Designing a minibinder against a bacterial GAF domain-containing protein

Target sequence: MSAPIHRLSVDELVPMVRSVLQTETDMIANMANIAALLFETLPQINWAGFYLWKEADRQLVLGPFQGRLACTRIPLGRGVCGTVAQNRETLVVPDVHAFPGHIACDAASESEIVLPVVARGALVGVLDIDSPVKDRFSDADRTRLKEVVSLLVATLEG

Starting binder sequence: MSDYEGFKTAYELWRAAFKDFEERAFTDEEKEAKERLRDYGEEALTEEELEAMYKLTNEYLKYYFEQLKKNPNLRKRYEER

Here is the predicted structure of the unmutated complex.
């Protein structure tokens, strides 16, 4: 008999994100719930969260997340997150050690996916997910996560 | 130079492309700097070394995506990137 705590499957991620975002418009609240849903539904990840673009500082600053302590500030162009912020393109890194400018915020991370969050043509931040397993993030994962970001962006443009 | 067209997964291609790029495009000093970045973080590098890592990152990604585009097994992944 399973424990009373419900465990979410990955198939529930997008429907639950859509449901949570249906009536809530606050970005930080929605990002926090998305990070929690990612952490509960995606197997074999050790970190899921957002970095927020701070135009005045020209860097990413740690936003809502699940996992261990992380780097608090990432300059544009640095690490996987900074590269995605600069280039505005999703990046799947199957082996973080085979990446020239990788920033090792958590030594346990072996692979990473980062998606830009762009609303009304402006960078809002990035969604970052790490795994302790190499090659963790499939094409299906990327498509699913792009949908999650699209749902968040819709609330920001709305 | 390298023949990546037979690779079946993007992971195999990434690993092979990175190894080739590192041997071709990194100086010995840059290889050492990358290891210090991995082991000790940005504080272990000079600003010039950090800028070199940025430049190499973007050059590597350009190289990788060019190889992904050419691979018949992975062309849809490139097109859907």
């Amino acid at each position: 008999m399973s424990a009373p705590i419900h465990r979410l499957s990955v198939d529930e991620l997008v429907p639950m994100v859509r449901s949570v975002l249906q009536t809530e418009t606050d970005m930080i609240a929605n990002m926090a719930n998305i990070a929690a849903l990612l952490f509960e539904t995606l197997p074999q990840i050790n970190w899921a969260g957002f970095y927020l673009w701070k135009e005045a500082d020209r860097q990413l600053v740690l936003g809502p997340f699940q996992g261990r302590l992380a780097c608090t500030r990432i300059p544009l162009g640095r690490g996987v997150c900074g590269t995605v912020a600069q280039n505005r393109e999703t990046l799947v890194v199957p082996d973080v050690h085979a990446f020239p400018g990788h920033i090792a915020c958590d030594a346990a991370s072996e692979s990473e996916i980062v998606l830009p969050v762009v609303a009304r043509g402006a960078l809002v931040g990035v969604l970052d997910i790490d795994s302790p397993v190499k090659d963790r993030f499939s094409d299906a994962d990327r498509t699913r996560l792009k949908e999650v970001v699209s749902l968040l962006v819709a609330t920001l443009e709305g | 130079m390298s023949d990546y067209e037979g690779f079946k997964t993007a992971y195999e291609l990434w690993r092979a492309a990175f190894k080739d790029f590192e041997e071709r495009a990194f100086t010995d000093e840059e290889k050492e700097a990358k290891e210090r970045l991995r082991d000790y973080g940005e504080e272990a590098l000079t600003e010039e070394e950090l800028e070199a890592m940025y430049k190499l990152t973007n050059e590597y990604l350009k190289y990788y995506f060019e190889q992904l585009k050419k691979n018949p097994n992975l062309r849809k992944r490139y097109e859907e990137r």

The site on this GAF domain-containing protein centres on a loop running from Pro94 to Ala104, which presents Phe99 and Pro100 next to the strand residues Leu91 and Val93. Target Arg78 lies on one flank, and target Lys134, Asp135 and Asp139 on the other. The helical, 81-residue starting binder is our first lead and meets the site mainly through helices 2 and 4. All structures and outcomes here come from computed predictions, not from measurements.

1. Tyr11Glu/Arg15Lys, both in helix 2, is predicted to bind far more weakly than the current lead. Tyr11 rests against target Pro94, Lys134 and Asp135. Glutamate loses the Lys134 contact and brings a negative charge close to Asp135, so repulsion and poorer packing are likely causes. Position 15 only grazes the target with either side chain.

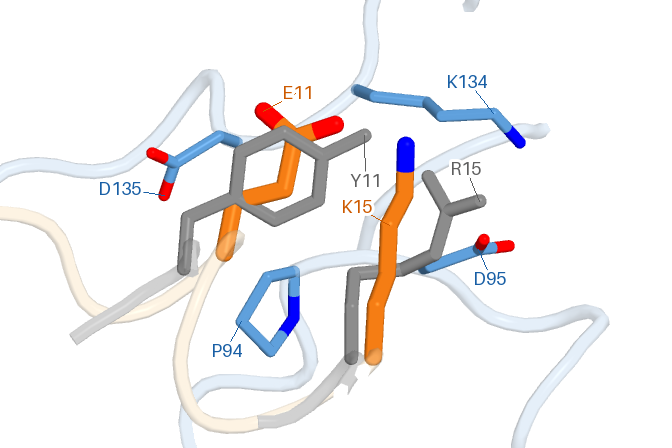
Tyr11Glu/Arg15Lys, with old side chains in gray, new ones in orange, and target Pro94, Asp95, Lys134 and Asp135 in blue. Dashes in these pictures mark polar contacts in a single prediction; the text counts only contacts that most of the models share.

2. With Tyr11Asp/Lys34Glu/Arg81Gln, predicted binding is much weaker. An acid at position 11 again sits beside target Asp135. In helix 3, Glu34 lacks lysine's hydrogen bond to the backbone of target His97, and the terminal residue 81 loses its backbone bond to target Lys146. New contacts elsewhere apparently do not compensate.

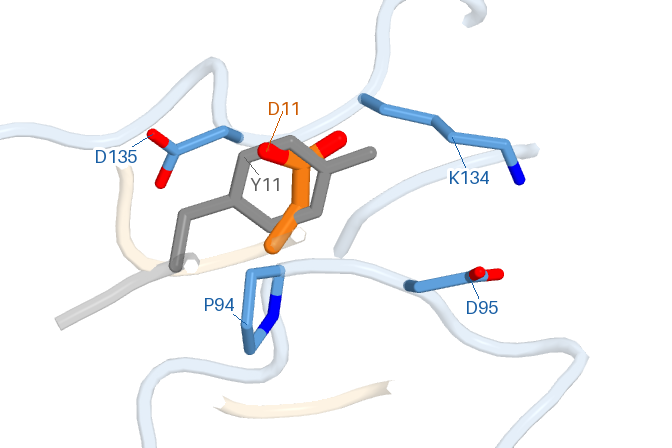
Tyr11Asp beside target Pro94, Asp95, Lys134 and Asp135.

3. Phe26Met/Leu56Met/Arg77Gln is predicted to impair binding. Phe26, in a loop, and Leu56, in helix 4, both lie against target Pro100, and the flexible methionines largely give up this contact. In helix 5, neutral Gln77 cannot keep the salt bridge to target Asp139, although it gains a backbone hydrogen bond with target Arg142.

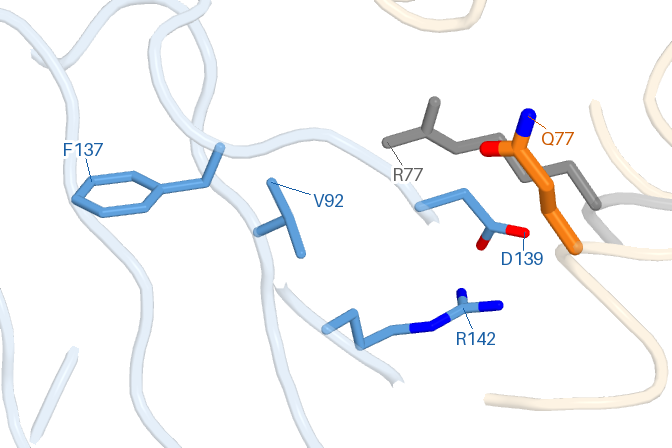
Arg77Gln with target Val92, Phe137, Asp139 and Arg142.

4. Arg15Gln/Tyr60Met is predicted to bind far more weakly. Gln15 gains a hydrogen bond to target Asp95, and Met60 in helix 4 still touches target Pro100. However, binder Trp14 and Lys34 lose their hydrogen bonds to the target backbone, and Leu37 leaves target Gly101, suggesting a poorer fit around the central loop.

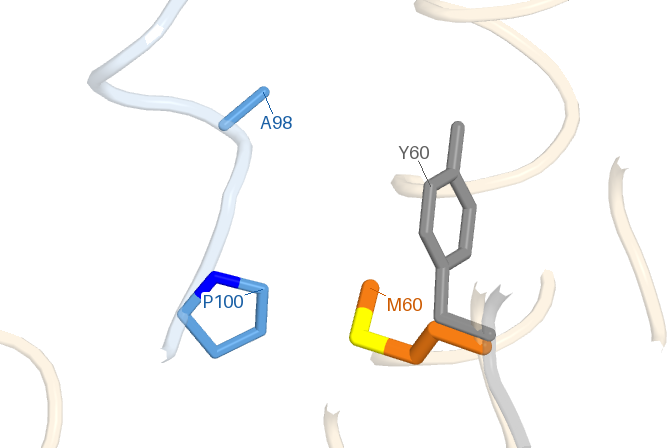
Tyr60Met near target Ala98 and Pro100.

5. For Arg15Lys/Glu47Asp/Asn58Leu, predicted binding is much weaker. Helix 4 loses polar contacts at both mutated positions. Asp47 keeps the charge but seems too short to retain the salt bridge to target Arg78, while leucine cannot reproduce Asn58's hydrogen bonds to target Gln86 and Asn87. Lys15 makes no lasting contact.

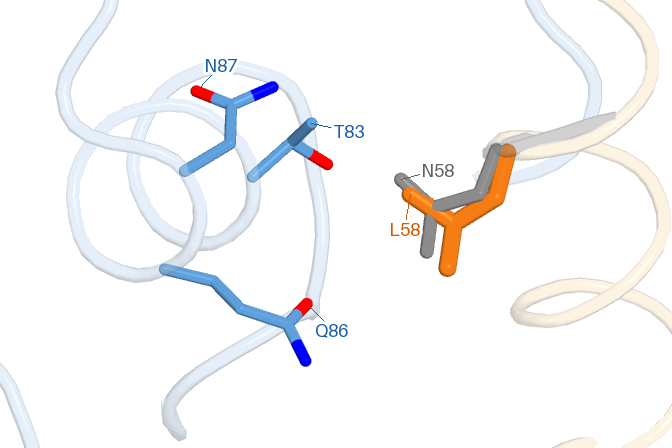
Asn58Leu with target Thr83, Gln86 and Asn87.

6. Trp14Arg/Met53Tyr/Tyr60Phe is predicted to impair binding severely. The variant cannot be placed reliably on the target, so its contacts are unknown. In the current lead, Trp14 of helix 2 covers target Val93, Pro94 and Phe99 and hydrogen-bonds to the Ala98 backbone. A charged arginine plausibly suits that nonpolar patch poorly, though the two helix 4 mutations near target Pro100 may contribute.

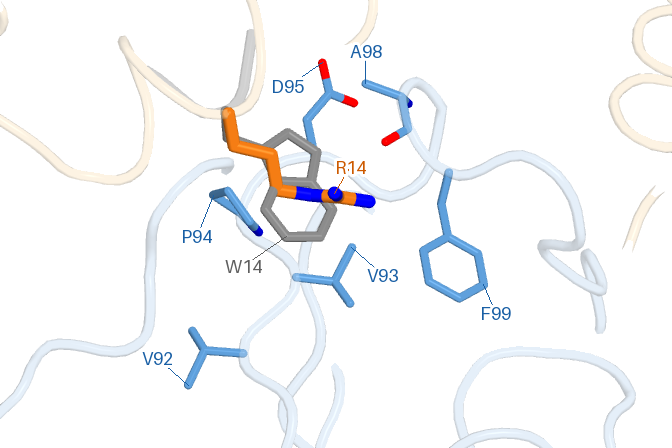
Trp14Arg, laid onto the earlier design's pose, with target Val93, Pro94, Ala98 and Phe99.

7. Phe65Asn/Arg77Phe is predicted to bind far more weakly, and its binding geometry is uncertain. The mutations put a polar amide where helix 4 meets target Leu91 and an uncharged ring where arginine pairs with target Asp139. Either mismatch could be responsible.

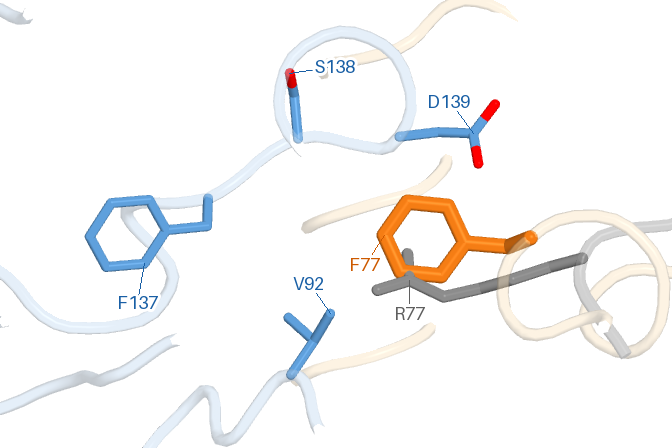
Arg77Phe near target Val92, Phe137, Ser138 and Asp139.

8. With Trp14Tyr/Phe26Leu/Tyr60Lys, predicted binding is much weaker, and no dependable arrangement emerges. The three original aromatics enclose the target's central loop, with Phe26 and Tyr60 on Pro100. Shrinking two and giving the third a charge probably erodes that nonpolar enclosure.

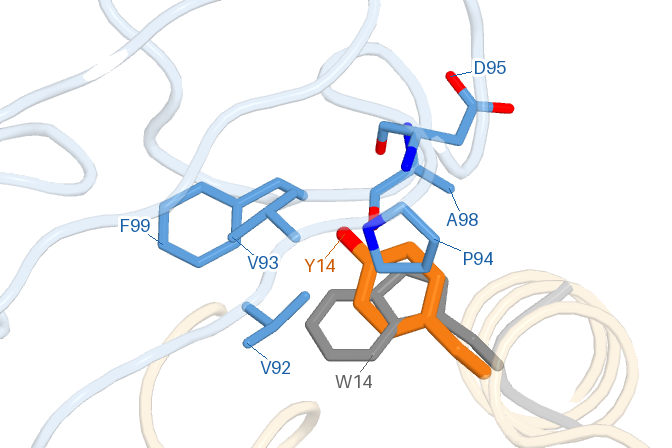
Trp14Tyr, superimposed on the earlier design's pose, with target Val93, Pro94, Ala98 and Phe99.

9. Arg15Glu/Lys34Arg/Glu42Met is predicted to bind more tightly. Loop residue 42 trades a salt bridge with target Arg78 for packing against target Pro75, Arg78 and Ile103. This added nonpolar contact may explain the gain, although no variant isolates it. Arg34 preserves lysine's contacts with target His97 and Pro100. The gain comes despite Glu15 lying near the like-charged target Asp95 and binder Tyr54 letting go of Arg78. This variant becomes the current lead.

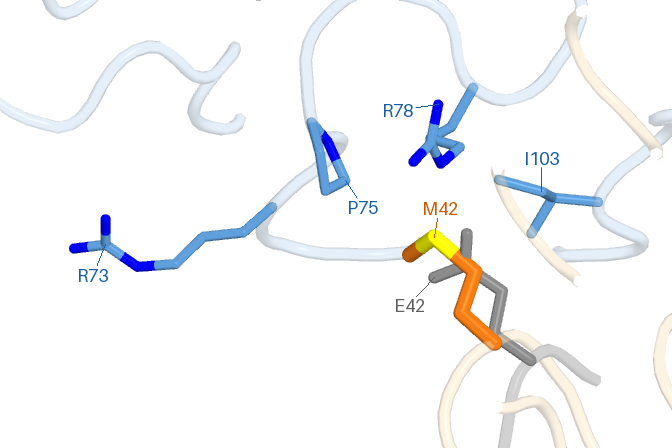
Glu42Met among target Arg73, Pro75, Arg78 and Ile103.

10. Arg34Trp/Met42Tyr weakens predicted binding relative to the new lead. Tryptophan lies against target His97, Phe99 and Pro100 but forfeits the backbone hydrogen bond. Tyr42 keeps target Arg78 and Ile103 but misses Pro75. Extra bulk seems a poor substitute for those contacts.

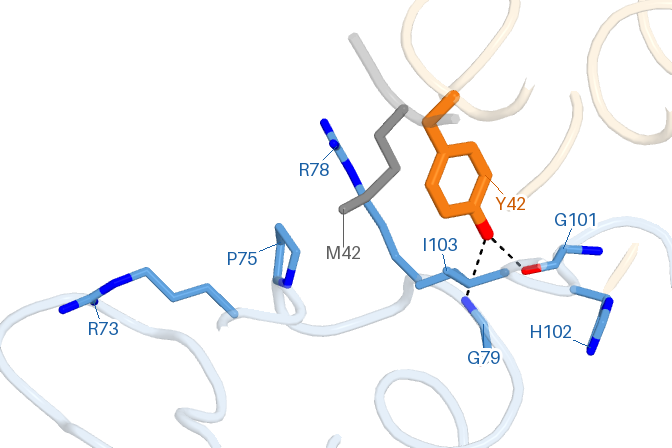
Met42Tyr with target Pro75, Arg78, Ile103 and their neighbours.

11. Phe18Leu/Arg77Asn is predicted to impair binding greatly, and the modelled complex is too uncertain to read. In the current lead, Phe18 of helix 2 spans target Ala98, Phe99 and Pro100. Leucine offers less surface, and asparagine removes the charge that pairs with target Asp139, so both may matter.

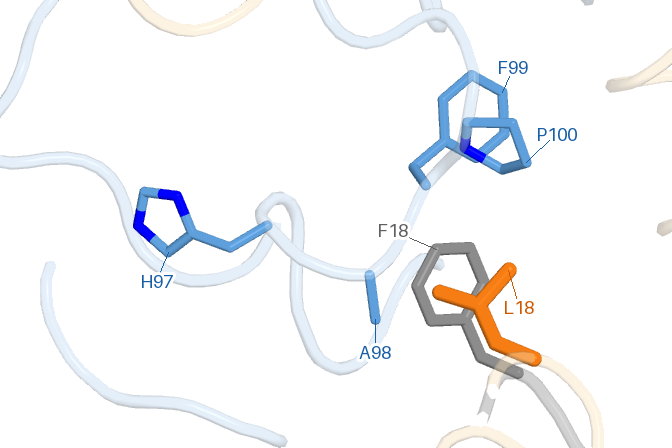
Phe18Leu beside target His97, Ala98, Phe99 and Pro100.

12. For Phe26Val/Glu47Leu/Glu51Tyr, predicted binding is far weaker, with no trustworthy placement. Both helix 4 glutamates form salt bridges with target Arg78 in the current lead. Removing these charges while shortening the side chain on target Pro100 probably undermines two parts of the interface at once.

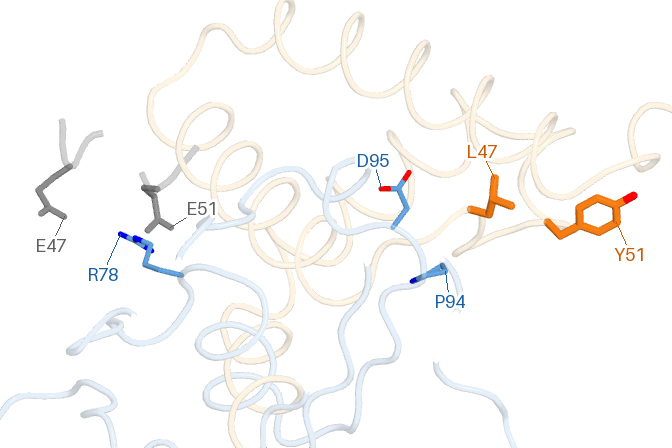
Glu47Leu/Glu51Tyr, laid onto the earlier design's pose, with target Arg78, Pro94 and Asp95.

13. Ala10Tyr/Tyr54Asp is predicted to improve binding. Ala10 in helix 2 makes no stable contact, whereas tyrosine reaches target Asp139 and hydrogen-bonds to it. In helix 4, Tyr54 lies against target Gly77 and Gln86, and aspartate instead forms a salt bridge with target Arg78. Each flank gains a complementary partner, and either could account for the result, even though binder Arg81 loses its bond to target Lys146. Both mutations join the current lead.

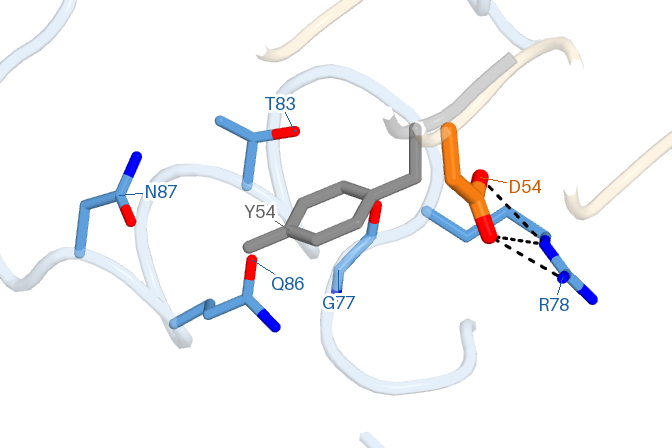
Tyr54Asp with target Gly77, Arg78, Thr83, Gln86 and Asn87.

14. Arg34Tyr/Arg38Gly/Glu80Tyr is predicted to bind more weakly. In the current lead, Arg34 now hydrogen-bonds to the backbone of target Phe99 and Pro100; tyrosine bonds to His97 instead. Tyr80 in helix 5 loses Glu80's backbone hydrogen bonds with target Arg142 and Lys146. Arg38 only brushes the target, but glycine there may loosen helix 3.

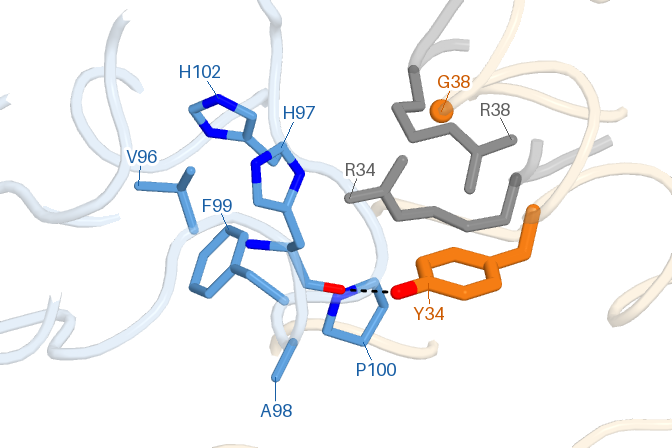
Arg34Tyr/Arg38Gly near target His97, Phe99 and Pro100.

15. With Phe18Met/Leu61Phe, predicted binding is much weaker, and the variant's contacts cannot be assigned. Leu61 in helix 4 fits against target Leu91 and Phe99, where a larger ring may cause crowding. Meanwhile, position 18 loses the flat face it presents to the target loop.

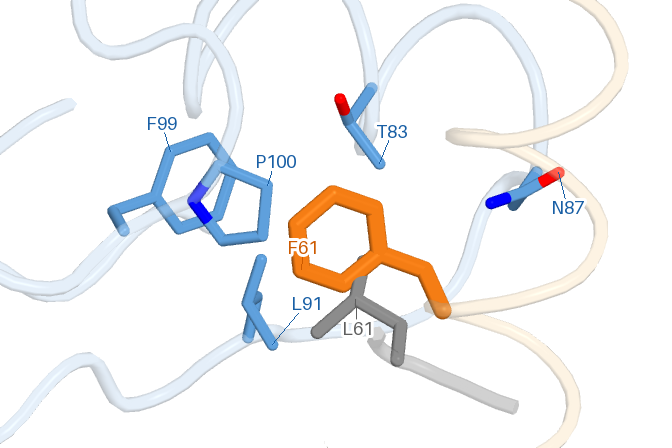
Leu61Phe with target Thr83, Asn87, Leu91, Phe99 and Pro100.

16. Phe18Leu/Phe65Leu is predicted to bind far more weakly, again without a reliable structure. Both positions stay hydrophobic, which suggests that size and shape matter against the target's central loop, its Leu91, or both. Every variant that replaces Phe18 fares badly, but each also carries a second mutation.

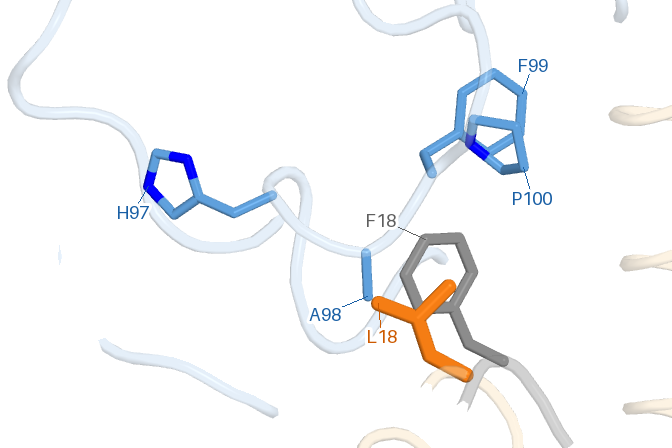
Phe18Leu alongside target His97, Ala98, Phe99 and Pro100.

The best design overall is variant 13, which carries Ala10Tyr/Arg15Glu/Lys34Arg/Glu42Met/Tyr54Asp and is predicted to bind more tightly than the starting binder, with a confidently modelled interface.

Final binder sequence: MSDYEGFKTYYELWEAAFKDFEERAFTDEEKEARERLRDYGMEALTEEELEAMDKLTNEYLKYYFEQLKKNPNLRKRYEER

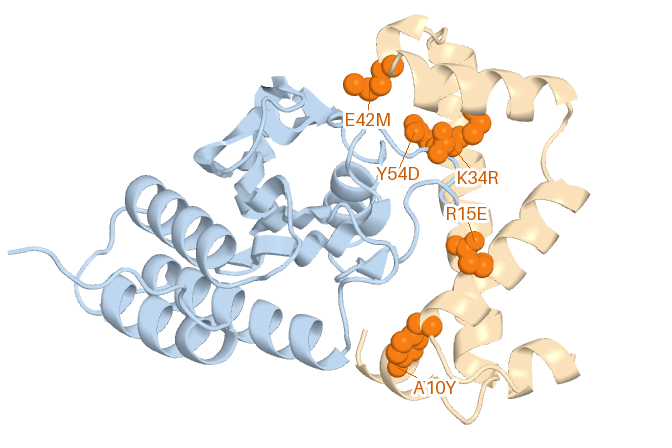
The final complex, with the target in pale blue, the binder in pale orange and side chains that differ from the start as orange spheres.

The predictions favor a largely aromatic enclosure for the target's central loop: binder Tyr11 and Trp14 on target Pro94, Phe18 across target Ala98 to Pro100, and Phe26, Leu56 and Tyr60 around that same Pro100. Binder Leu61 and Phe65 cover target Leu91. Position 34 does best with a long hydrogen-bond donor, arginine or lysine, that reaches the loop's backbone.

On the flanks, they favor acids at binder positions 47 and 54 for target Arg78, methionine at 42 against target Ile103, and Tyr10 and Arg77 as partners for target Asp139. They disfavor an acid at position 11, smaller or charged replacements for the core aromatics, and loss of the salt bridges at 47 and 77. Because every variant combines mutations, these preferences for individual positions remain inferences.